# Replacements in a nanobody against 8-oxo-dGTP diphosphatase

Target, 8-oxo-dGTP diphosphatase from Gammaproteobacteria: MTKRVHVAVGVIYRQGQFFLTKRLANAHQGGKWEFPGGKVEDNETVHQALHRELQEEIAIDTLAMQPLIEISHDYVDKQVLLEVFLVDQFAGEPTAQEGQQQGWFSADQLSEIDFPKANDAIVAKIIDKGL

Starting nanobody (numbered sequentially, not by an antibody scheme): QVQLVETGGGLVQPGGSLRLSCTASGYDDLYYGDNWVRQAPGKGLEWLSGINIFGDRGYYVDSVKGRFTISRDNAKNTLYLQMNSLQPDDTAVYFCARYGLLSYSGPYVYWGQGTQVTVSS

The predicted pose of the binder on its target:
Amino acid sequence: MTKRVHVAVGVIYRQGQFFLTKRLANAHQGGKWEFPGGKVEDNETVHQALHRELQEEIAIDTLAMQPLIEISHDYVDKQVLLEVFLVDQFAGEPTAQEGQQQGWFSADQLSEIDFPKANDAIVAKIIDKGL
Amino acid sequence: QVQLVETGGGLVQPGGSLRLSCTASGYDDLYYGDNWVRQAPGKGLEWLSGINIFGDRGYYVDSVKGRFTISRDNAKNTLYLQMNSLQPDDTAVYFCARYGLLSYSGPYVYWGQGTQVTVSS
Repeated sequence: MTKRVHVAVGVIYRQGQFFLTKRLANAHQGGKWEFPGGKVEDNETVHQALHRELQEEIAIDTLAMQPLIEISHDYVDKQVLLEVFLVDQFAGEPTAQEGQQQGWFSADQLSEIDFPKANDAIVAKIIDKGL
Repeated sequence: QVQLVETGGGLVQPGGSLRLSCTASGYDDLYYGDNWVRQAPGKGLEWLSGINIFGDRGYYVDSVKGRFTISRDNAKNTLYLQMNSLQPDDTAVYFCARYGLLSYSGPYVYWGQGTQVTVSS
């Protein structure tokens, strides 16, 4: 276990719906829907990373974020930590910036989506909180 | 628990300026939303301004854009509202407010006690 990966994830919420983008077909686990986010770089906090990633990926400015869930997963060659935040105050209209499909989904619709495994825990948390 | 305390209100002539401050105690989390809200006599609450989580961009209702400036000093845990070109219809109690924006487990909303701003000749 020689590598640590730290990922910031945003659950973008508005009026009972959650904003997702669809991974491009040529990416790792391509074709699956996901919550926006990205790697935390060495010289930033997880909050700075998420704010930057949401600006870059979906063109929003984050006005608030609230911790939702942390997910740790150990692979043979790395440890992955996902820090997931609920983002329900933002400026701008979420719009995929990298050519992905995008959409707003209710909590019920989220439970029908085939997510990457780590994102299933996020959906479970959303449902548990009654969002 | 977070306490918010507003200061800087008072009586000012039309065209004058005031700077409101809102100091948080017990706050060590810079990623909740900070906002200014006012209530004029006999009216409901009016959102005026919010600031992004790092304090580098402010957002405003149209009626105050260009006259009011929101800022935050993270080292002092203090939110500011610089109010210029004040007019009588800016007379109100001004509150700072920190939102948790979803009520799924209960509201995470903190309000100060308010500070009175009166614009009168």

All structures, and every judgment of whether binding rose, fell or held steady, were computed rather than measured.

## 1. G33L and S105D

With G33L in CDR1 and S105D in CDR3, predicted binding was greatly reduced. Binder G33 had lain at the edge of contact with target L63 and A64, while binder S105 had no consistent partner. The mutant could not be placed reliably on the target, and the two effects could not be separated. The starting design was retained.

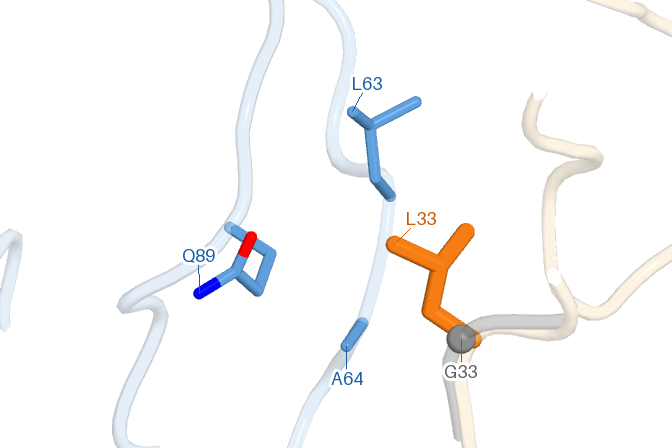
G33L is shown with the old residue in gray, the new side chain in orange, and target L63, A64 and Q89 in blue. In every panel, a dashed line is a polar contact in that particular model; the text goes by what most predictions agree on, which may be fewer bonds.

## 2. S103G

The CDR3 replacement S103G was predicted to be beneficial, and the mutant became the best design so far. Neither serine nor glycine made a lasting contact here. Elsewhere, binder I53 exchanged packing against target L63 for packing against H51. Glycine may have allowed a more comfortable loop shape, but the contacts offered no clear explanation.

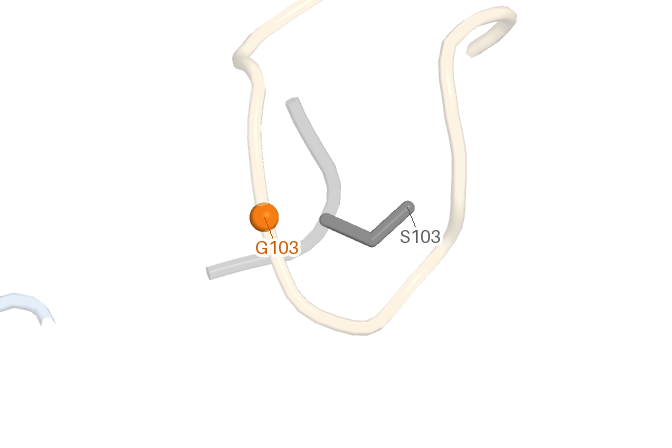
S103G is shown, with no target residue near enough to draw.

## 3. G33A and S105I

Combining G33A with S105I sent computed binding sharply down, and neither was kept. Both added nonpolar bulk, one beside target L63 and A64 and the other at a position without a regular partner. No dependable model of the complex emerged, so new contacts could not be assigned.

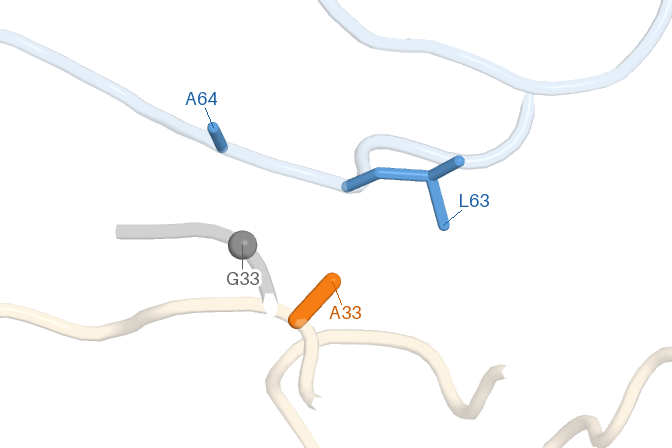
G33A is shown beside target L63 and A64.

## 4. G33A

G33A alone was predicted to be severely deleterious and was discarded. Again the binding arrangement was uncertain, so one added methyl group was enough to disrupt the model. Glycine probably allowed a close approach to target L63 and A64, or a backbone shape, that neither alanine nor leucine could accommodate.

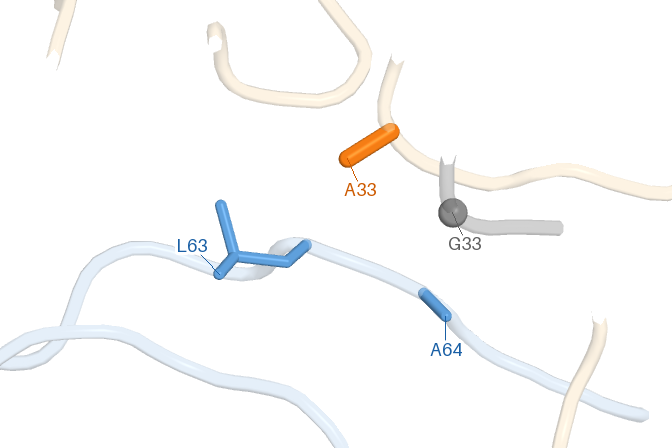
The single replacement G33A appears with target L63 and A64.

## 5. L30Y

The CDR1 mutant L30Y was predicted to bind worse and was set aside. Leucine had only grazed target P67, whereas tyrosine packed against Q66 and P67. However, the nanobody shifted: its I53 left target H51, its Y59 left target L63, and its D56 approached the similarly negative target D61. These costs apparently outweighed the contacts gained.

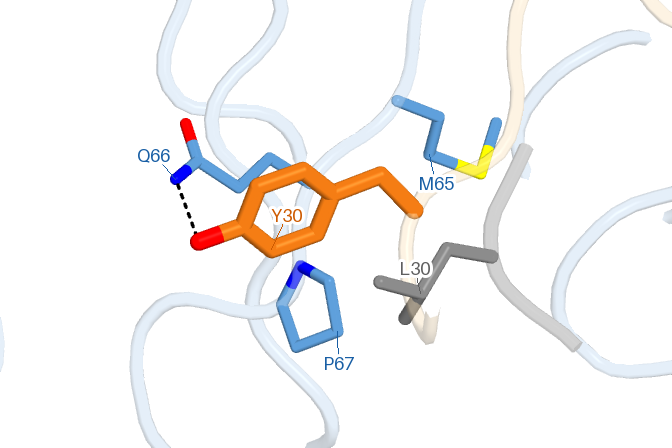
L30Y is drawn with target M65, Q66 and P67.

## 6. Y99A

Predicted binding fell steeply with Y99A in CDR3, so tyrosine stayed. It had both packed against and hydrogen-bonded to target Q89, and alanine kept only the packing. Binder I53 also traded target H51 for L63. Removing the large ring and the hydrogen bond likely left this part of the interface poorly supported.

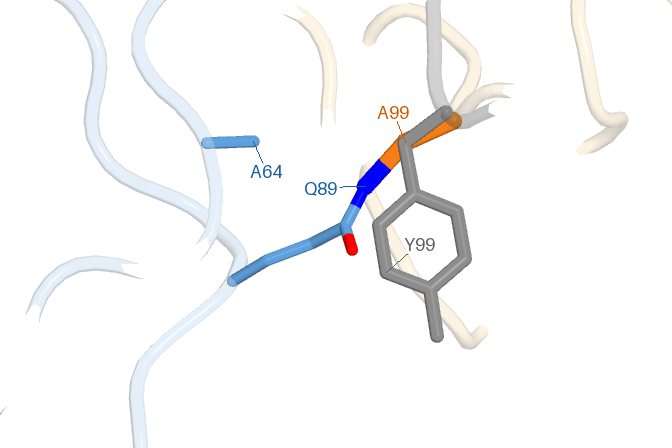
Y99A is shown near target A64 and Q89.

## 7. S105I

The single mutant S105I was expected to be a weaker binder and was not carried forward. Neither residue engaged the target consistently, so the contacts did not explain the decline. The added hydrophobic side chain found no stable partner in the model.

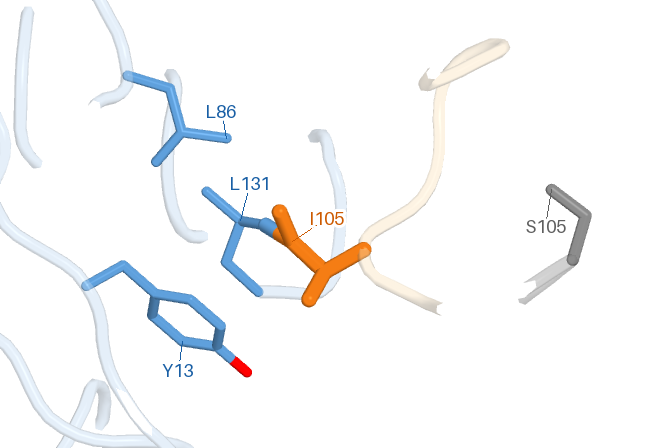
S105I is shown with target Y13, L86 and L131, with the old binder superimposed on the new pose.

## 8. G100Y

G100Y in CDR3 was predicted to be roughly neutral, and glycine was retained. Tyrosine, like glycine, merely brushed target Q66, although neighboring binder L101 gained packing against target L86. There seemed to be room for a ring here, but little for it to do.

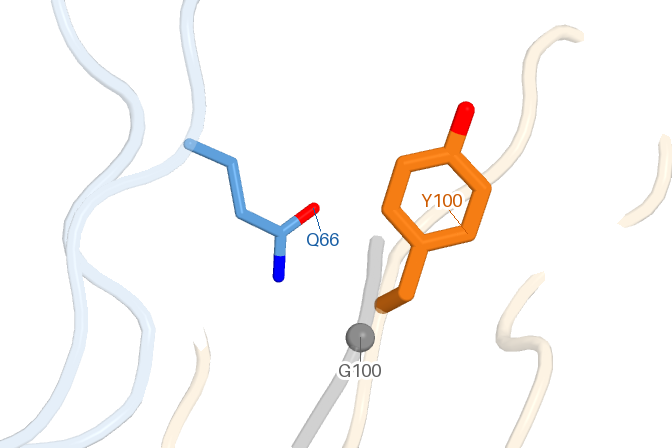
G100Y appears next to target Q66.

## 9. Y99G

Computed binding went far down with Y99G, which was rejected. Glycine removed the whole side chain that had rested against target Q89, and the complex could no longer be modelled with confidence. Together with the alanine result, this suggested a need for bulk at binder position 99, with extra backbone flexibility a possible further cost.

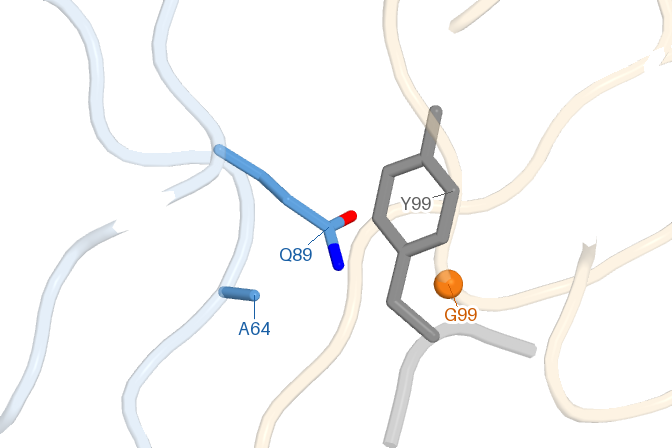
Y99G is drawn with target A64 and Q89.

## 10. L30G and Y31I

The CDR1 pair L30G and Y31I greatly improved predicted binding and joined S103G in the best design so far. Binder G30 lightly touched target M65, Q66 and P67, where leucine had reached only P67. Binder I31 preserved tyrosine's packing against target H47 and its main-chain hydrogen bond with M65.

The new packing came from other binder residues: D29 met target P67, Y32 met target A64, and I53 regained target L63 while losing H51. Smaller side chains may have let CDR1 settle more closely, though neither replacement could be credited separately.

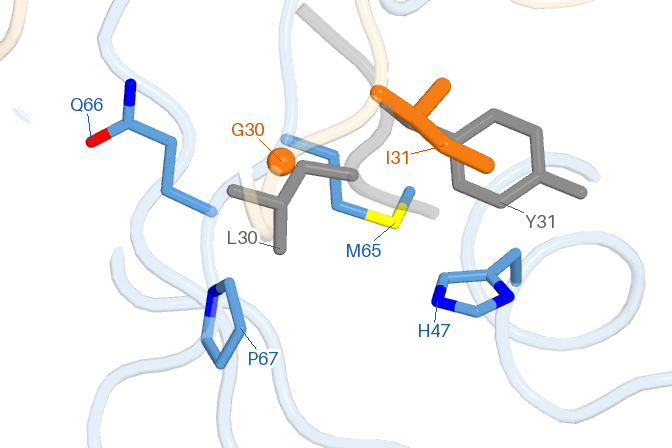
Y31I and L30G are shown with target H47, M65, Q66 and P67.

## 11. I53Y and Y99L

The mutant carrying I53Y in CDR2 and Y99L in CDR3 was predicted to bind much worse and was dropped. Binder I53 had lain along target T62 through M65, with a backbone hydrogen bond to T62, but tyrosine held no persistent contact. Binder Y99 had by now packed against target L63, A64 and Q89, whereas leucine only skimmed Q89. Either loss could have driven the result.

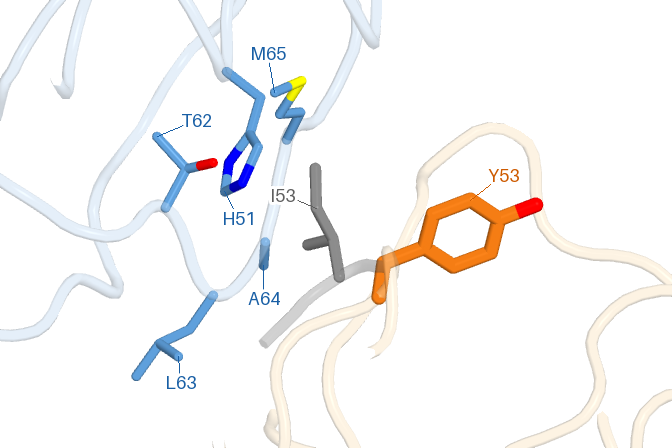
I53Y is shown with target H51 and T62 through M65.

## 12. Y32H and Y59K

Together, Y32H in CDR1 and Y59K in CDR2 were predicted to be strongly deleterious, and both tyrosines stayed. Histidine gave up packing against target A64 and Q66 for glancing contact with L63 and A64. Lysine formed a salt bridge with target D61, replacing tyrosine's hydrogen bond to D61 and its packing against D61, L63 and A91.

The nanobody also moved, breaking the hydrogen bonds from its N52 to target D61 and from its I53 to target T62. The charge pair apparently could not compensate, although the damage could not be traced to one replacement.

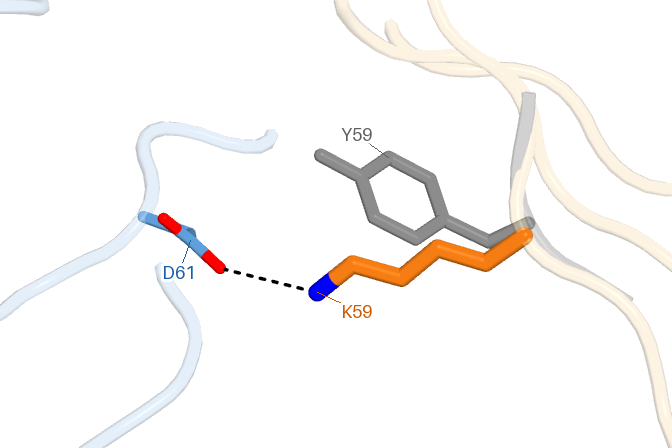
Y59K is shown with target D61, with the old binder overlaid on the new pose.

## 13. Y99N

Y99N was expected to give a far weaker binder and was not adopted. Asparagine hydrogen-bonded to the backbone of target L63 and still packed against Q89, but lost tyrosine's packing against L63 and A64. Binder Y32 and Y59 also lost packing against target Q66 and L63, respectively. As with the other smaller residues tried here, the missing ring seemed the likeliest cause.

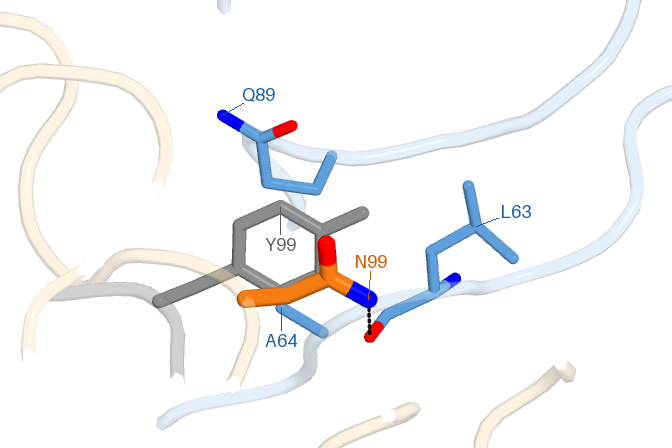
Y99N appears with target L63, A64 and Q89.

## 14. Y32F

Predicted binding was essentially unchanged by Y32F, and the best design so far kept tyrosine. Phenylalanine preserved the packing against target A64 and Q66, although binder D29 no longer packed against target P67. In this design, the ring appeared to matter more than its hydroxyl group.

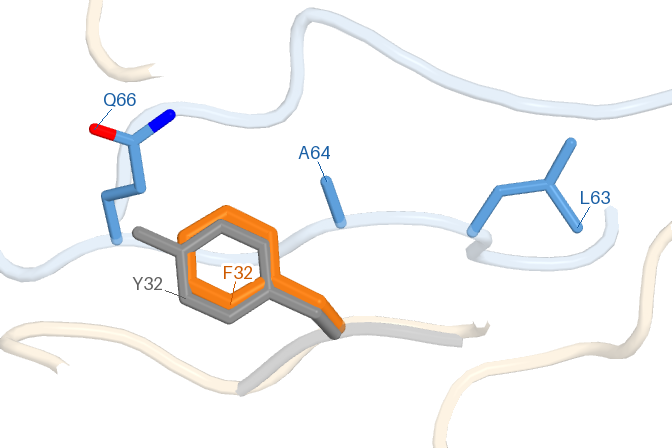
Y32F is drawn beside target L63, A64 and Q66.

## 15. L101S

Computed binding went up with L101S in CDR3, which was carried forward. Leucine had made only marginal contact with target Q66, L86 and D88. Serine formed backbone-mediated hydrogen bonds with Q66 and D88, and a further hydrogen bond to D88. Binder Y99 gained a backbone-mediated bond with target Q89, and binder Y108 a hydrogen bond to target Q66. A small polar residue probably suited these amide and carboxylate groups better than a loosely held hydrophobic one.

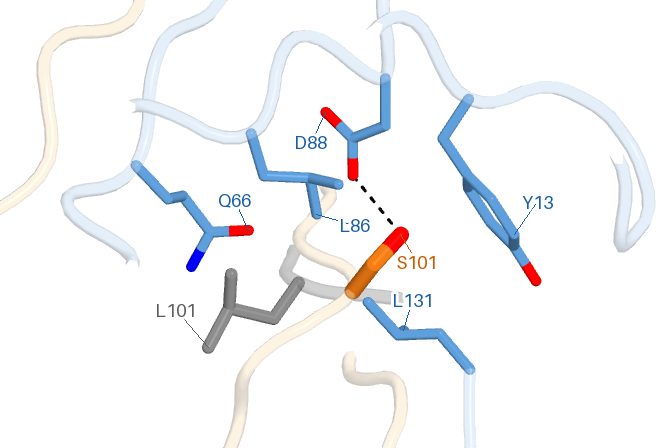
L101S is shown with target Y13, Q66, L86, D88 and L131.

## 16. L102V

Predicted binding was reduced by L102V in CDR3, so leucine remained. Leucine had packed against target Q66, L68, L86, K129 and L131, and made a backbone-mediated hydrogen bond with Q66. Valine kept only the packing against L86 and L131. Shorter and branched nearer the backbone, it presumably could not span this largely hydrophobic patch.

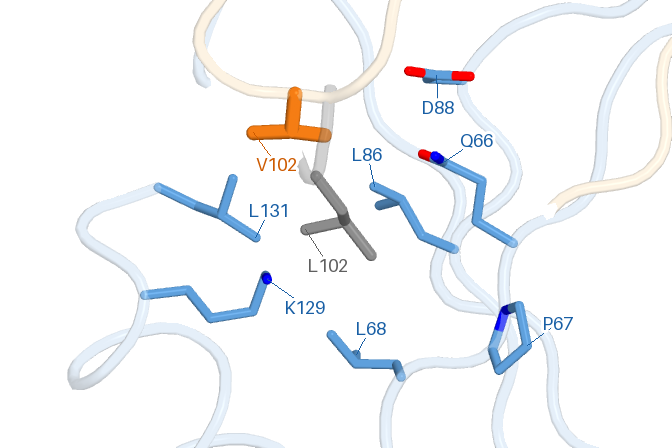
L102V is shown among target residues including Q66, L68, L86, K129 and L131.

## Final design

The best design overall carried L30G, Y31I, L101S and S103G. It was predicted to bind far better than the starting nanobody, and its interface was modelled with confidence.

Final sequence: QVQLVETGGGLVQPGGSLRLSCTASGYDDGIYGDNWVRQAPGKGLEWLSGINIFGDRGYYVDSVKGRFTISRDNAKNTLYLQMNSLQPDDTAVYFCARYGSLGYSGPYVYWGQGTQVTVSS

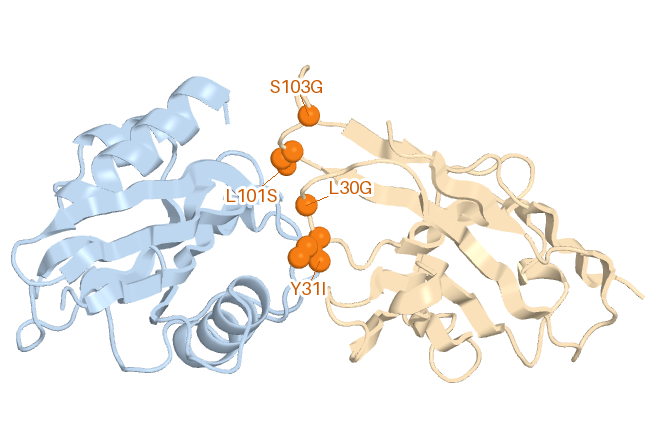
The whole final complex is shown with the target in pale blue, the binder in pale orange, and side chains that differ from the start as orange spheres.

## What this target wants from a binder

The predictions favored a close fit along target D61 through P67, secured by main-chain hydrogen bonds from binder I31, G33 and I53 to target M65, L63 and T62, respectively. Binder N52 and Y59 hydrogen-bonded to target D61, while binder F54, which was never varied, covered the helical target residues H47, Q48 and H51. In CDR1, the favored pattern was glycine at 30 paired with isoleucine at 31, tyrosine or phenylalanine at 32, and glycine at 33.

In CDR3, the predictions favored tyrosine's large ring at 99 against target Q89, a small hydrogen-bonding residue at 101 beside target D88, and leucine's reach at 102 across target L68, L86 and L131. Glycine at 103 and serine at 105 were preferred without lasting contacts of their own.

The predictions disfavored adding a side chain at binder position 33, shrinking 99 or 102, and adding bulk at 30 or 105. I53Y and Y59K fared poorly too, but were tested only alongside other replacements. A new salt bridge or hydrogen bond did not improve computed binding in mutants that gave up the aromatic packing around it.